# Nanobody variants against a bacterial lipoyl-binding domain-containing protein

Target, a lipoyl-binding domain-containing protein from Bacteria: MFRVPGNPQIYFNENDCWAYVIGNRARIGVTDFVQQNLSDILYFTPPEIGAEIDQFGEVGEIESSKSVFELISPVTGKVISVNKTLEQKPELINENPYESGWVAEIELTDFESDKELLIGFDKYFEIIKKKVEDLNG

Starting nanobody (VHH), numbered sequentially along the chain: QVQLVESGGGLVQPGRSLRLSCAASGYTISGHLMAWYRQAPGKQRELVASIIIPEFTSYADSVKGRFTISRDNGKNTVYLQMNSLKPEDTAVYYCNVVVKNYWGQGTQVTVSS

Predicted complex (target, then binder):
């Protein structure tokens, strides 16, 4: 059965990764909270194109001067592309985490199940606000 | 040094419009989670609108359909278009970089007949 969703949607997991979903595909990346806490990002290690990724499986790593962040996929599927620009300009993740700083594109294979464990924008805003307040405490 | 400067507030009659601006320096805001808050006299500061990317904005129930948050990447600026203003919208409006928990000085909006 061919499924055509309506408007594009954004989802988040509890590991501070986002999925921008259109049709049977999603782009994924890290949130503002991640890039802010890591400071200047120096390297992105992409997943392999063609890799099968489970929801909450590793889908690459970003490294800053302070630490390494393991990207945890919000969705289940197959990696169909990676953002090759990040090889030369990993700082795009700092500068534009939700758009040009995307890291991988996934062909979705189990999204209706995955969606049950994901968080929408309004709820994630509340979570990120609390995380920021706790860091200042 | 990150600075947020709100502008565009003023005194207007009910039913009129204002456009607030939040210009940032020392930080590129055009790809980041941004929010507008307001604080009326004697009240707690409340969330008015937020934006993550142009397709994904959120609004307080009291302003839905009247206010629009947007941004201009070339000017490093976030806007709040406020239409059909009511006396209840009277407040100091603040721009906020959510992950930095940084606030501007605010701009006063007064809606009075």
């Amino acid at each position: 059965m061919f499924r055509v969703p309506g408007n594009p949607q954004i989802y988040f997991n509890e590991n501070d990764c986002w999925a921008y979903v259109i049709g049977n595909r999603a782009r994924i990346g890290v949130t503002d909270f991640v890039q802010q806490n890591l400071s200047d990002i120096l390297y992105f290690t992409p997943p392999e194109i063609g890799a099968e990724i489970d929801q909450f499986g590793e889908v690459g790593e970003i490294e800053s001067s302070k630490s390494v962040f393991e990207l945890i996929s919000p969705v289940t599927g197959k990696v169909i592309s990676v953002n090759k620009t990040l090889e030369q300009k990993p700082e795009l993740i700092n500068e534009n985490p939700y758009e040009s700083g995307w890291v991988a594109e996934i062909e979705l294979t189990d999204f209706e199940s995955d969606k049950e464990l994901l968080i929408g924008f309004d709820k994630y805003f509340e979570i990120i606000k609390k995380k920021v307040e706790d860091l200042n405490g | 040094q990150v600075q947020l400067v709100e502008s565009g507030g003023g005194l207007v009659q009910p039913g009129r419009s204002l456009r607030l601006s939040c210009a940032a320096s020392g930080y590129t805001i055009s790809g980041h989670l941004m929010a507008w808050y307001r604080q009326a006299p004697g009240k707690q500061r409340e969330l008015v609108a937020s934006i993550i990317i142009p397709e994904f904005t959120s609004y307080a129930d009291s302003v839905k359909g009247r206010f629009t948050i947007s941004r201009d990447n070339g000017k490093n600026t976030v806007y709040l278009q406020m239409n059909s203003l009511k006396p209840e919208d009277t407040a100091v409006y603040y721009c906020n970089v959510v992950v930095k928990n940084y606030w501007g000085q605010g701009t006063q909006v007064t809606v009075s007949s």

All structures and binding effects described here were predicted by computation, not measured.

## F56Y/V99L

The F56Y/V99L variant came out behind the starting design in the prediction and was dropped. Binder F56 in CDR2 had rested against target P8, Q9, I10 and Y20, and binder V99 in CDR3 against target D32, F33 and Q36. Both swaps added bulk and may have crowded these sites, but no reliable binding pose emerged to show it.

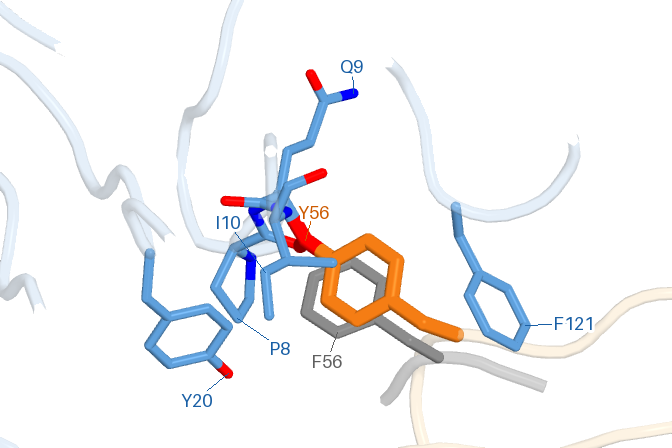
F56Y beside target P8, Q9, I10, Y20 and F121, with the old side chain in gray, the new one in orange and target residues in blue. The close-ups each come from a single predicted structure, whose polar contacts are dashed; some don't hold up in repeat predictions, and the text doesn't count them.

## S30I/I52S/E55I

S30I/I52S/E55I was expected to reduce affinity sharply, so the starting design remained the running best. The variant could not be placed with confidence. Binder S30 and E55 had only grazed the target, whereas I52 in CDR2 had lain against target F12, Y98 and F121. A small, polar serine would cover that aromatic patch poorly, although its effect was not isolated.

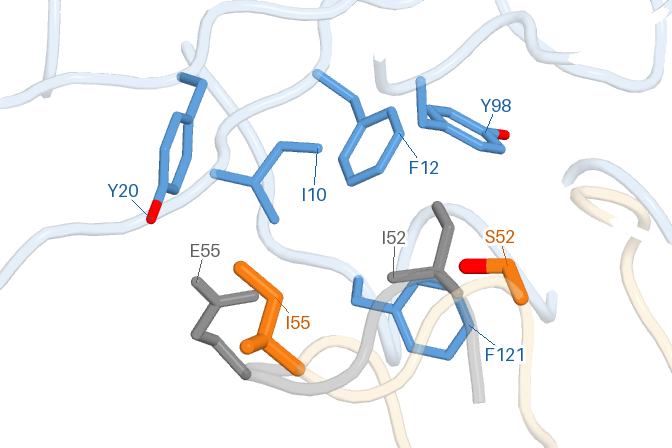
I52S and E55I with target I10, F12, Y20, Y98 and F121.

## G31S

G31S came out about level in the prediction and was not kept. In CDR1, where glycine had made only glancing contact, serine hydrogen-bonded to target N96 and the backbone of Y98 and E99. Neighboring binder H32 lost its bond to the target N94 backbone, which may have offset the gain.

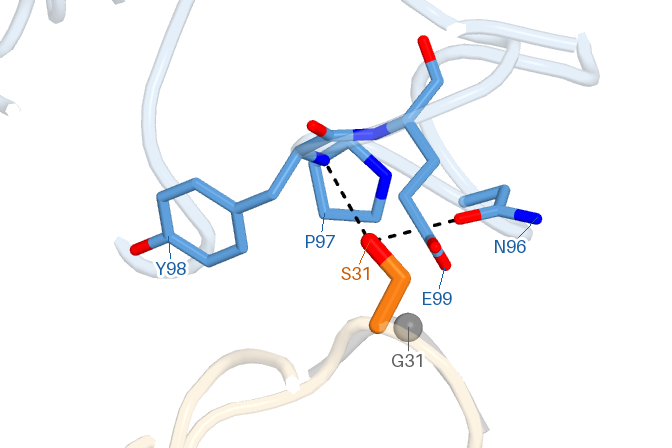
G31S beside target N96, P97, Y98 and E99.

## Y27Q/L33D/V99N

Y27Q/L33D/V99N fell far behind in the prediction and was discarded without yielding a dependable pose. Binder Y27 had been peripheral, but L33 in CDR1 had lain against target F121 and F125, with its backbone bonded to target D32. Aspartate there would put a negative charge beside both aromatic rings and an acid, a plausible liability. V99N also changed a contact with target D32, F33 and Q36, so the cause remained uncertain.

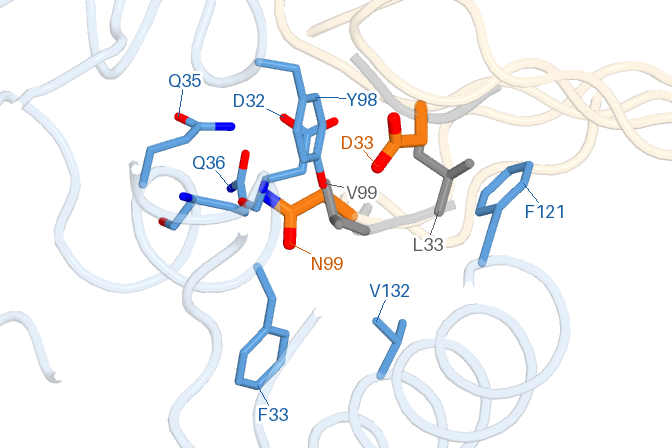
V99N and L33D laid onto the earlier design's pose, near target D32, F33, Q36 and F121.

## L33R/A35P/P54G

A large reduction in affinity was expected for L33R/A35P/P54G, which had no credible pose and was also rejected. Binder L33 and A35 had both touched target F125, while P54 had only brushed target E99. Arginine may have been too long and charged for the nonpolar site, and moving proline out of CDR2 and into position 35 could have disturbed the nanobody's backbone.

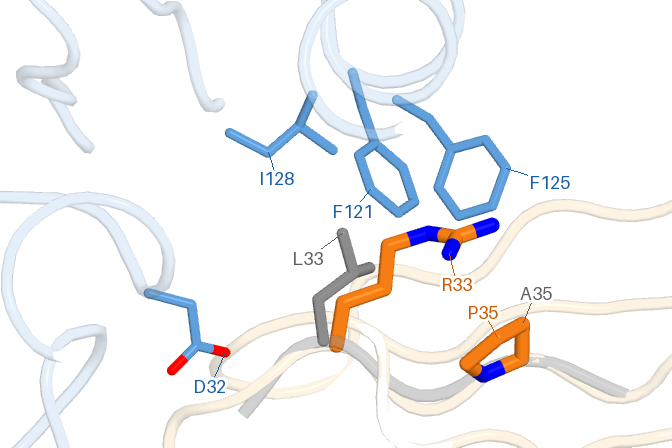
L33R and A35P laid onto the earlier design's pose, near target D32, F121, F125 and I128.

## L33I/F56I/V99S

L33I/F56I/V99S came out ahead in the prediction and became the running best. Binder I33 kept leucine's contacts and added target Y98. Binder I56 gave up target P8 but reached F121, as did binder S50. Binder S99 formed a hydrogen bond to target D32, which valine's side chain could not, and a backbone bond to target Q36.

Binder H32 and K100 lost their bonds to target N94 and Q36, respectively. Fuller coverage of the aromatic patch and a hydroxyl beside the aspartate probably outweighed those losses, but no single swap could be credited.

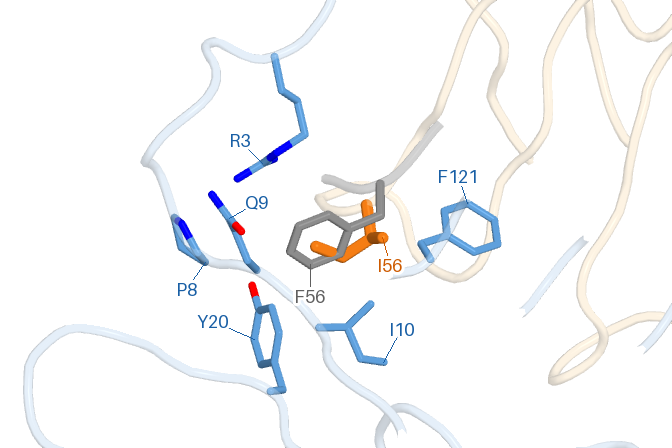
F56I among target P8, Q9, I10, Y20 and F121.

## Y27A/G31V/S50M

Y27A/G31V/S50M was expected to reduce affinity and was not carried forward. Binder position 27 lost a faint contact with target Q36. However, binder V31 settled against target E95 and P97, M50 added target D122 to serine's contacts with F121 and F125, and K100 regained its bond to target Q36. The contacts therefore did not explain the decline.

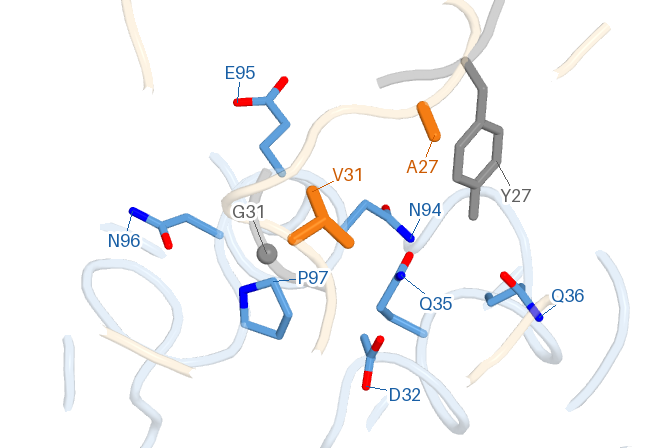
G31V and Y27A with target Q35, Q36, E95 and P97.

## H32Y/I53L

H32Y/I53L was expected to enhance affinity and took over as the running best. In CDR1, tyrosine gave up histidine's hydrogen bond to target D32 but stayed against that residue and bonded to target Q35 and Q36. Its longer reach seemed to suit these helical glutamines.

Binder G31 gained backbone bonds to target Q35 and E95, while S99 lost its bond to target Q36. In CDR2, L53 touched target Y20 and E99 just as isoleucine had. The visible changes thus centered on CDR1, although the swaps were not tested separately.

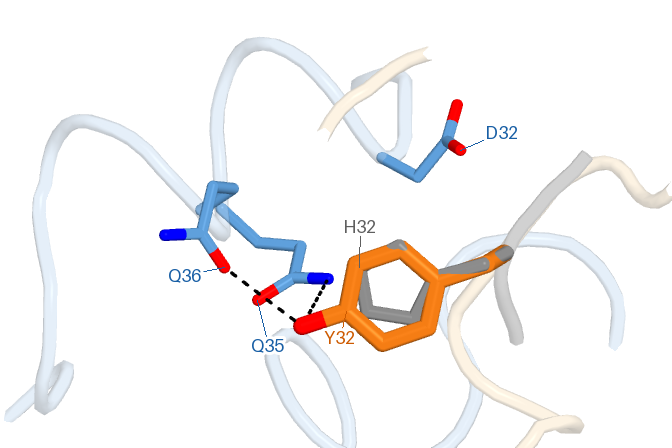
H32Y beside target D32, Q35 and Q36.

## I33P/I56F/S99T

I33P/I56F/S99T came out far behind in the prediction and was set aside. Proline, which has no backbone NH, lost binder position 33's hydrogen bond to target D32, as well as its contact with F121. Binder F56 also left F121, turning toward target P8 and Q9, while T99 kept the bond to D32. Binder S30 and G31 lost their bonds to target E95, and G31 its bond to Q35. Loosening of both CDR1 and the hold on F121 probably outweighed the new contacts, such as binder Y37 with target K129.

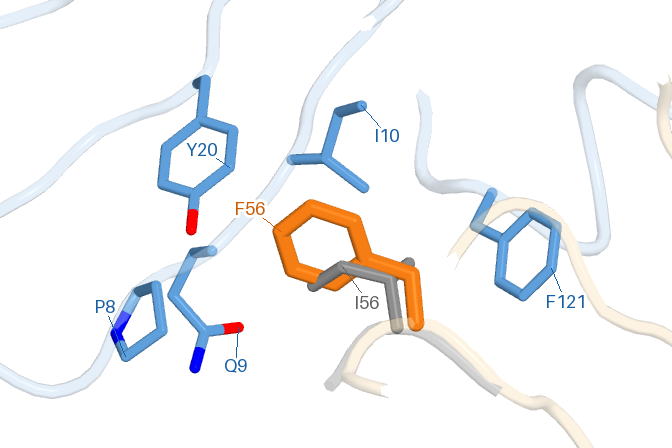
I56F among target P8, Q9, I10, Y20 and F121.

## I56L/K100L

The prediction put I56L/K100L behind the running best, which was retained. Binder L56 still touched target I10 and Y20 but missed F121. Binder S50 likewise lost F121, and I52 lost target F12. In CDR3, L100 lay against target Q36 without lysine's hydrogen bond. Either the altered branching at 56 or the missing polar group at 100 could have been responsible.

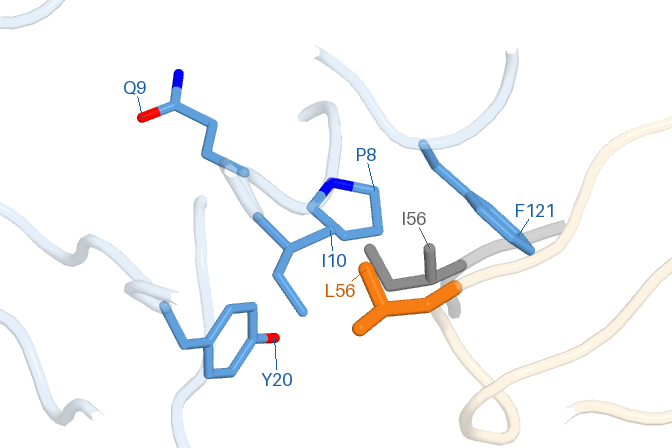
I56L among target P8, Q9, I10, Y20 and F121.

## Y27F

Y27F came out ahead in the prediction and was adopted as the running best. Neither tyrosine nor phenylalanine at this CDR1 position made steady contact with the target, so the contacts offered no explanation. Removing the hydroxyl may have acted indirectly on the loop's shape.

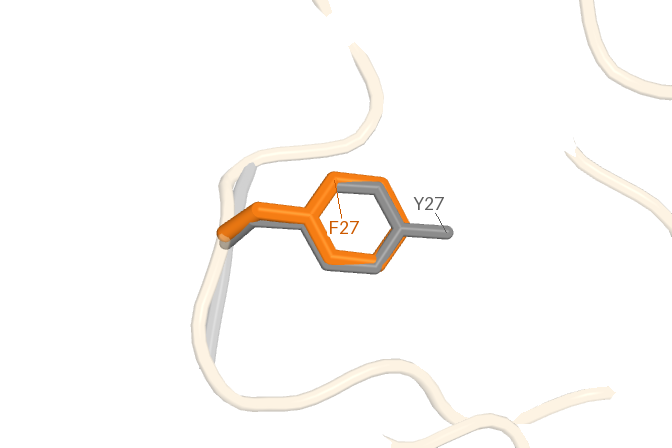
Y27F, with no target residue close enough to be drawn.

## S30P/S50N/N101F

S30P/S50N/N101F was expected to reduce affinity greatly and was abandoned, its pose unresolved. Binder S30 had bonded to the target E95 backbone, S50 had sat against target F121 and F125, and N101 had touched target V132. Proline may have disrupted the CDR1 bond, and asparagine's amide may have suited the aromatic rings poorly. The part played by F101 was unknown.

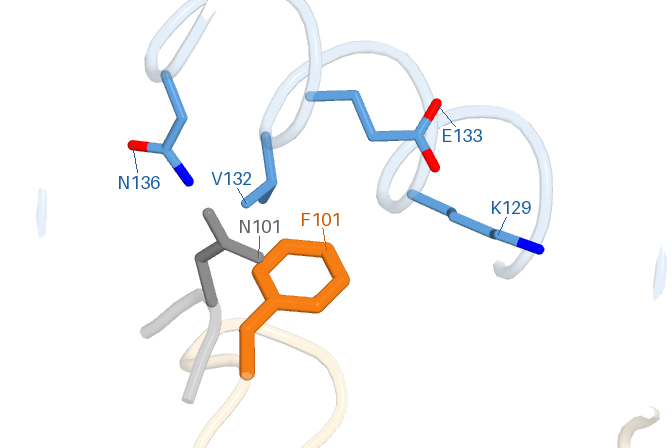
N101F near target K129, V132, E133 and N136.

## Y32R/I52W

Y32R/I52W finished far behind in the prediction, with no trustworthy pose, and the running best stood. Binder Y32 had touched target D32 and bonded to Q36, while I52 had nestled among target I10, F12, Y98 and F121. Tryptophan may have overfilled that site. Arginine could in principle pair with target D32, but it removed the ring that had rested there.

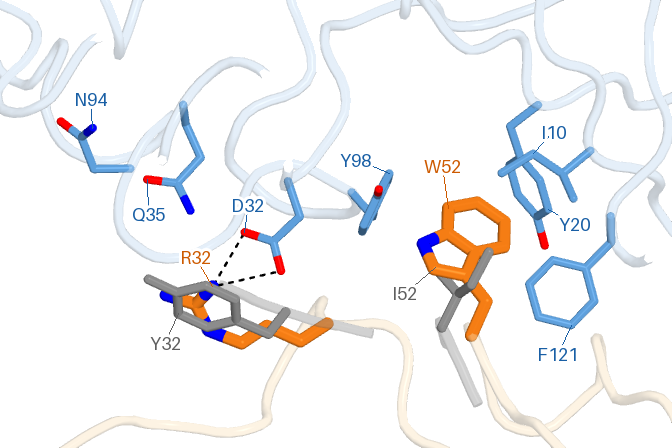
I52W and Y32R with target I10, D32, Q35, Y98 and F121.

## S50G/I51T/I56E

For the CDR2 variant S50G/I51T/I56E, affinity was expected to fall steeply, and it was not kept. Binder G50 only skimmed target F121 and F125, and position 51 stayed marginal. Binder E56 held target I10 but lost F121. Hydrogen bonds from binder E55 to target Y20 and from S99 to the target F33 backbone also disappeared. Thinner coverage and a charge beside nonpolar residues were the likely costs.

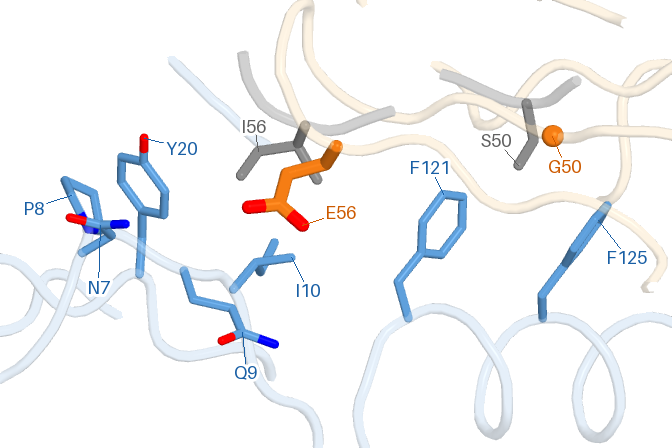
I56E and S50G with target I10, Y20, F121 and F125.

## V98S

V98S alone put the design far behind in the prediction and was rejected. In CDR3, valine had contacted target F125, I128 and K129 along one helix. Serine gained a hydrogen bond to target D32 but kept only F125 of those partners, while binder S50 lost F125 and N101 lost target V132. Nonpolar bulk at this position apparently mattered more than an extra polar bond.

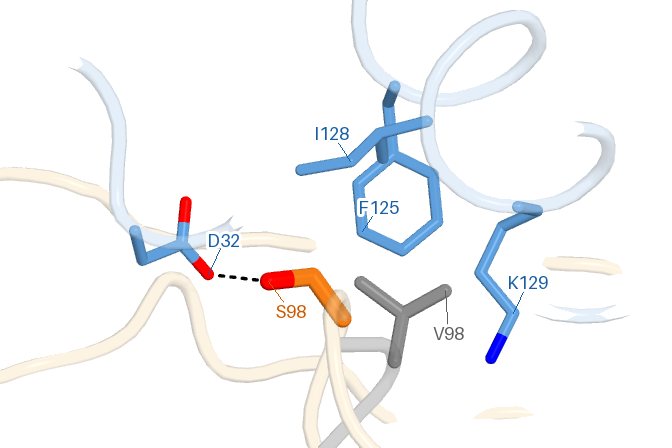
V98S beside target D32, F125, I128 and K129.

## G31Y/E55T

G31Y/E55T was expected to reduce affinity markedly and was not adopted. No convincing pose was found. Binder G31 had made backbone bonds to target Q35 and E95, and E55 had bonded to target Y20. A site that had earlier tolerated serine may have lacked room for tyrosine, and threonine may have been too short to reach Y20.

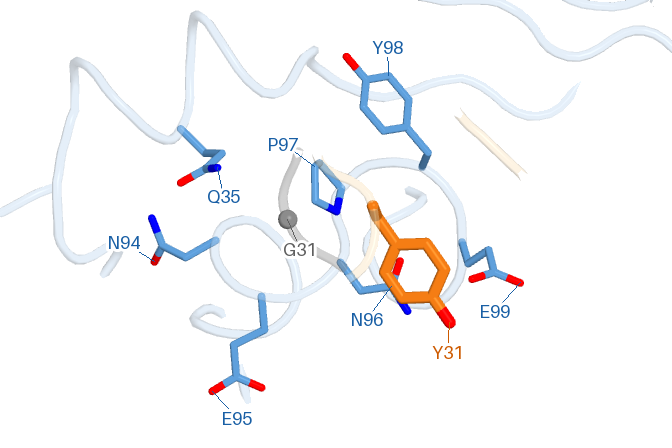
G31Y laid onto the earlier design's pose, near target Q35, E95, N96 and P97.

## Final design: Y27F/H32Y/L33I/I53L/F56I/V99S

The best design overall carried these six swaps. It came out far ahead of the starting nanobody in the prediction, with a confidently modelled interface.

Final sequence: QVQLVESGGGLVQPGRSLRLSCAASGFTISGYIMAWYRQAPGKQRELVASIILPEITSYADSVKGRFTISRDNGKNTVYLQMNSLKPEDTAVYYCNVVSKNYWGQGTQVTVSS

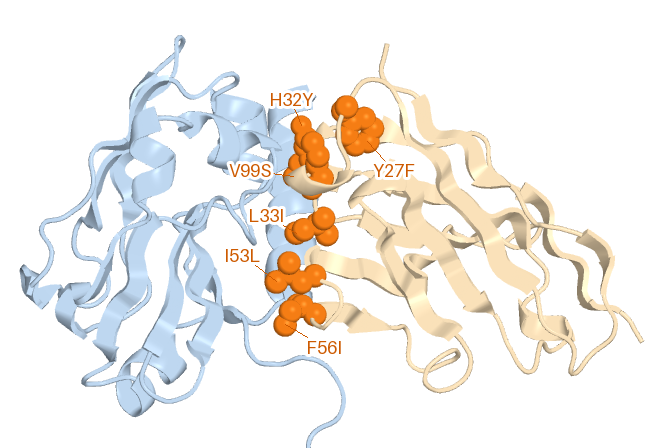
The final complex, with the target in pale blue, the binder in pale orange and side chains that differ from the start as orange spheres.

## What the target wants from a binder

The predictions favored close coverage of target F121 and F125 and the adjoining I10, F12, Y98 and I128. Medium-sized, branched nonpolar side chains served best, with isoleucine at binder positions 33, 52 and 56 and valine at 98. Small A35 and S50, with framework Y37 and L47, completed the surface against target F125.

Around this core, the predictions favored hydrogen-bonding partners. Target D32 was met by binder S99 and the I33 backbone, target Q36 by binder Y32 and K100, and target Y20 and D122 by binder E55 and S58, respectively. Binder S30 and G31 held the target E95 backbone, and position 31 appeared to need a small residue. Off the interface, phenylalanine was preferred to tyrosine at binder position 27.

The clearest change to avoid was serine at binder position 98, which was tested alone. Evidence from combined swaps also argued against charge at binder positions 33 or 56, proline at 30, 33 or 35, a bulky residue at 31, and a much smaller or larger one at 52. Extra hydrogen bonds were not expected to enhance affinity when they came at the expense of the nonpolar core.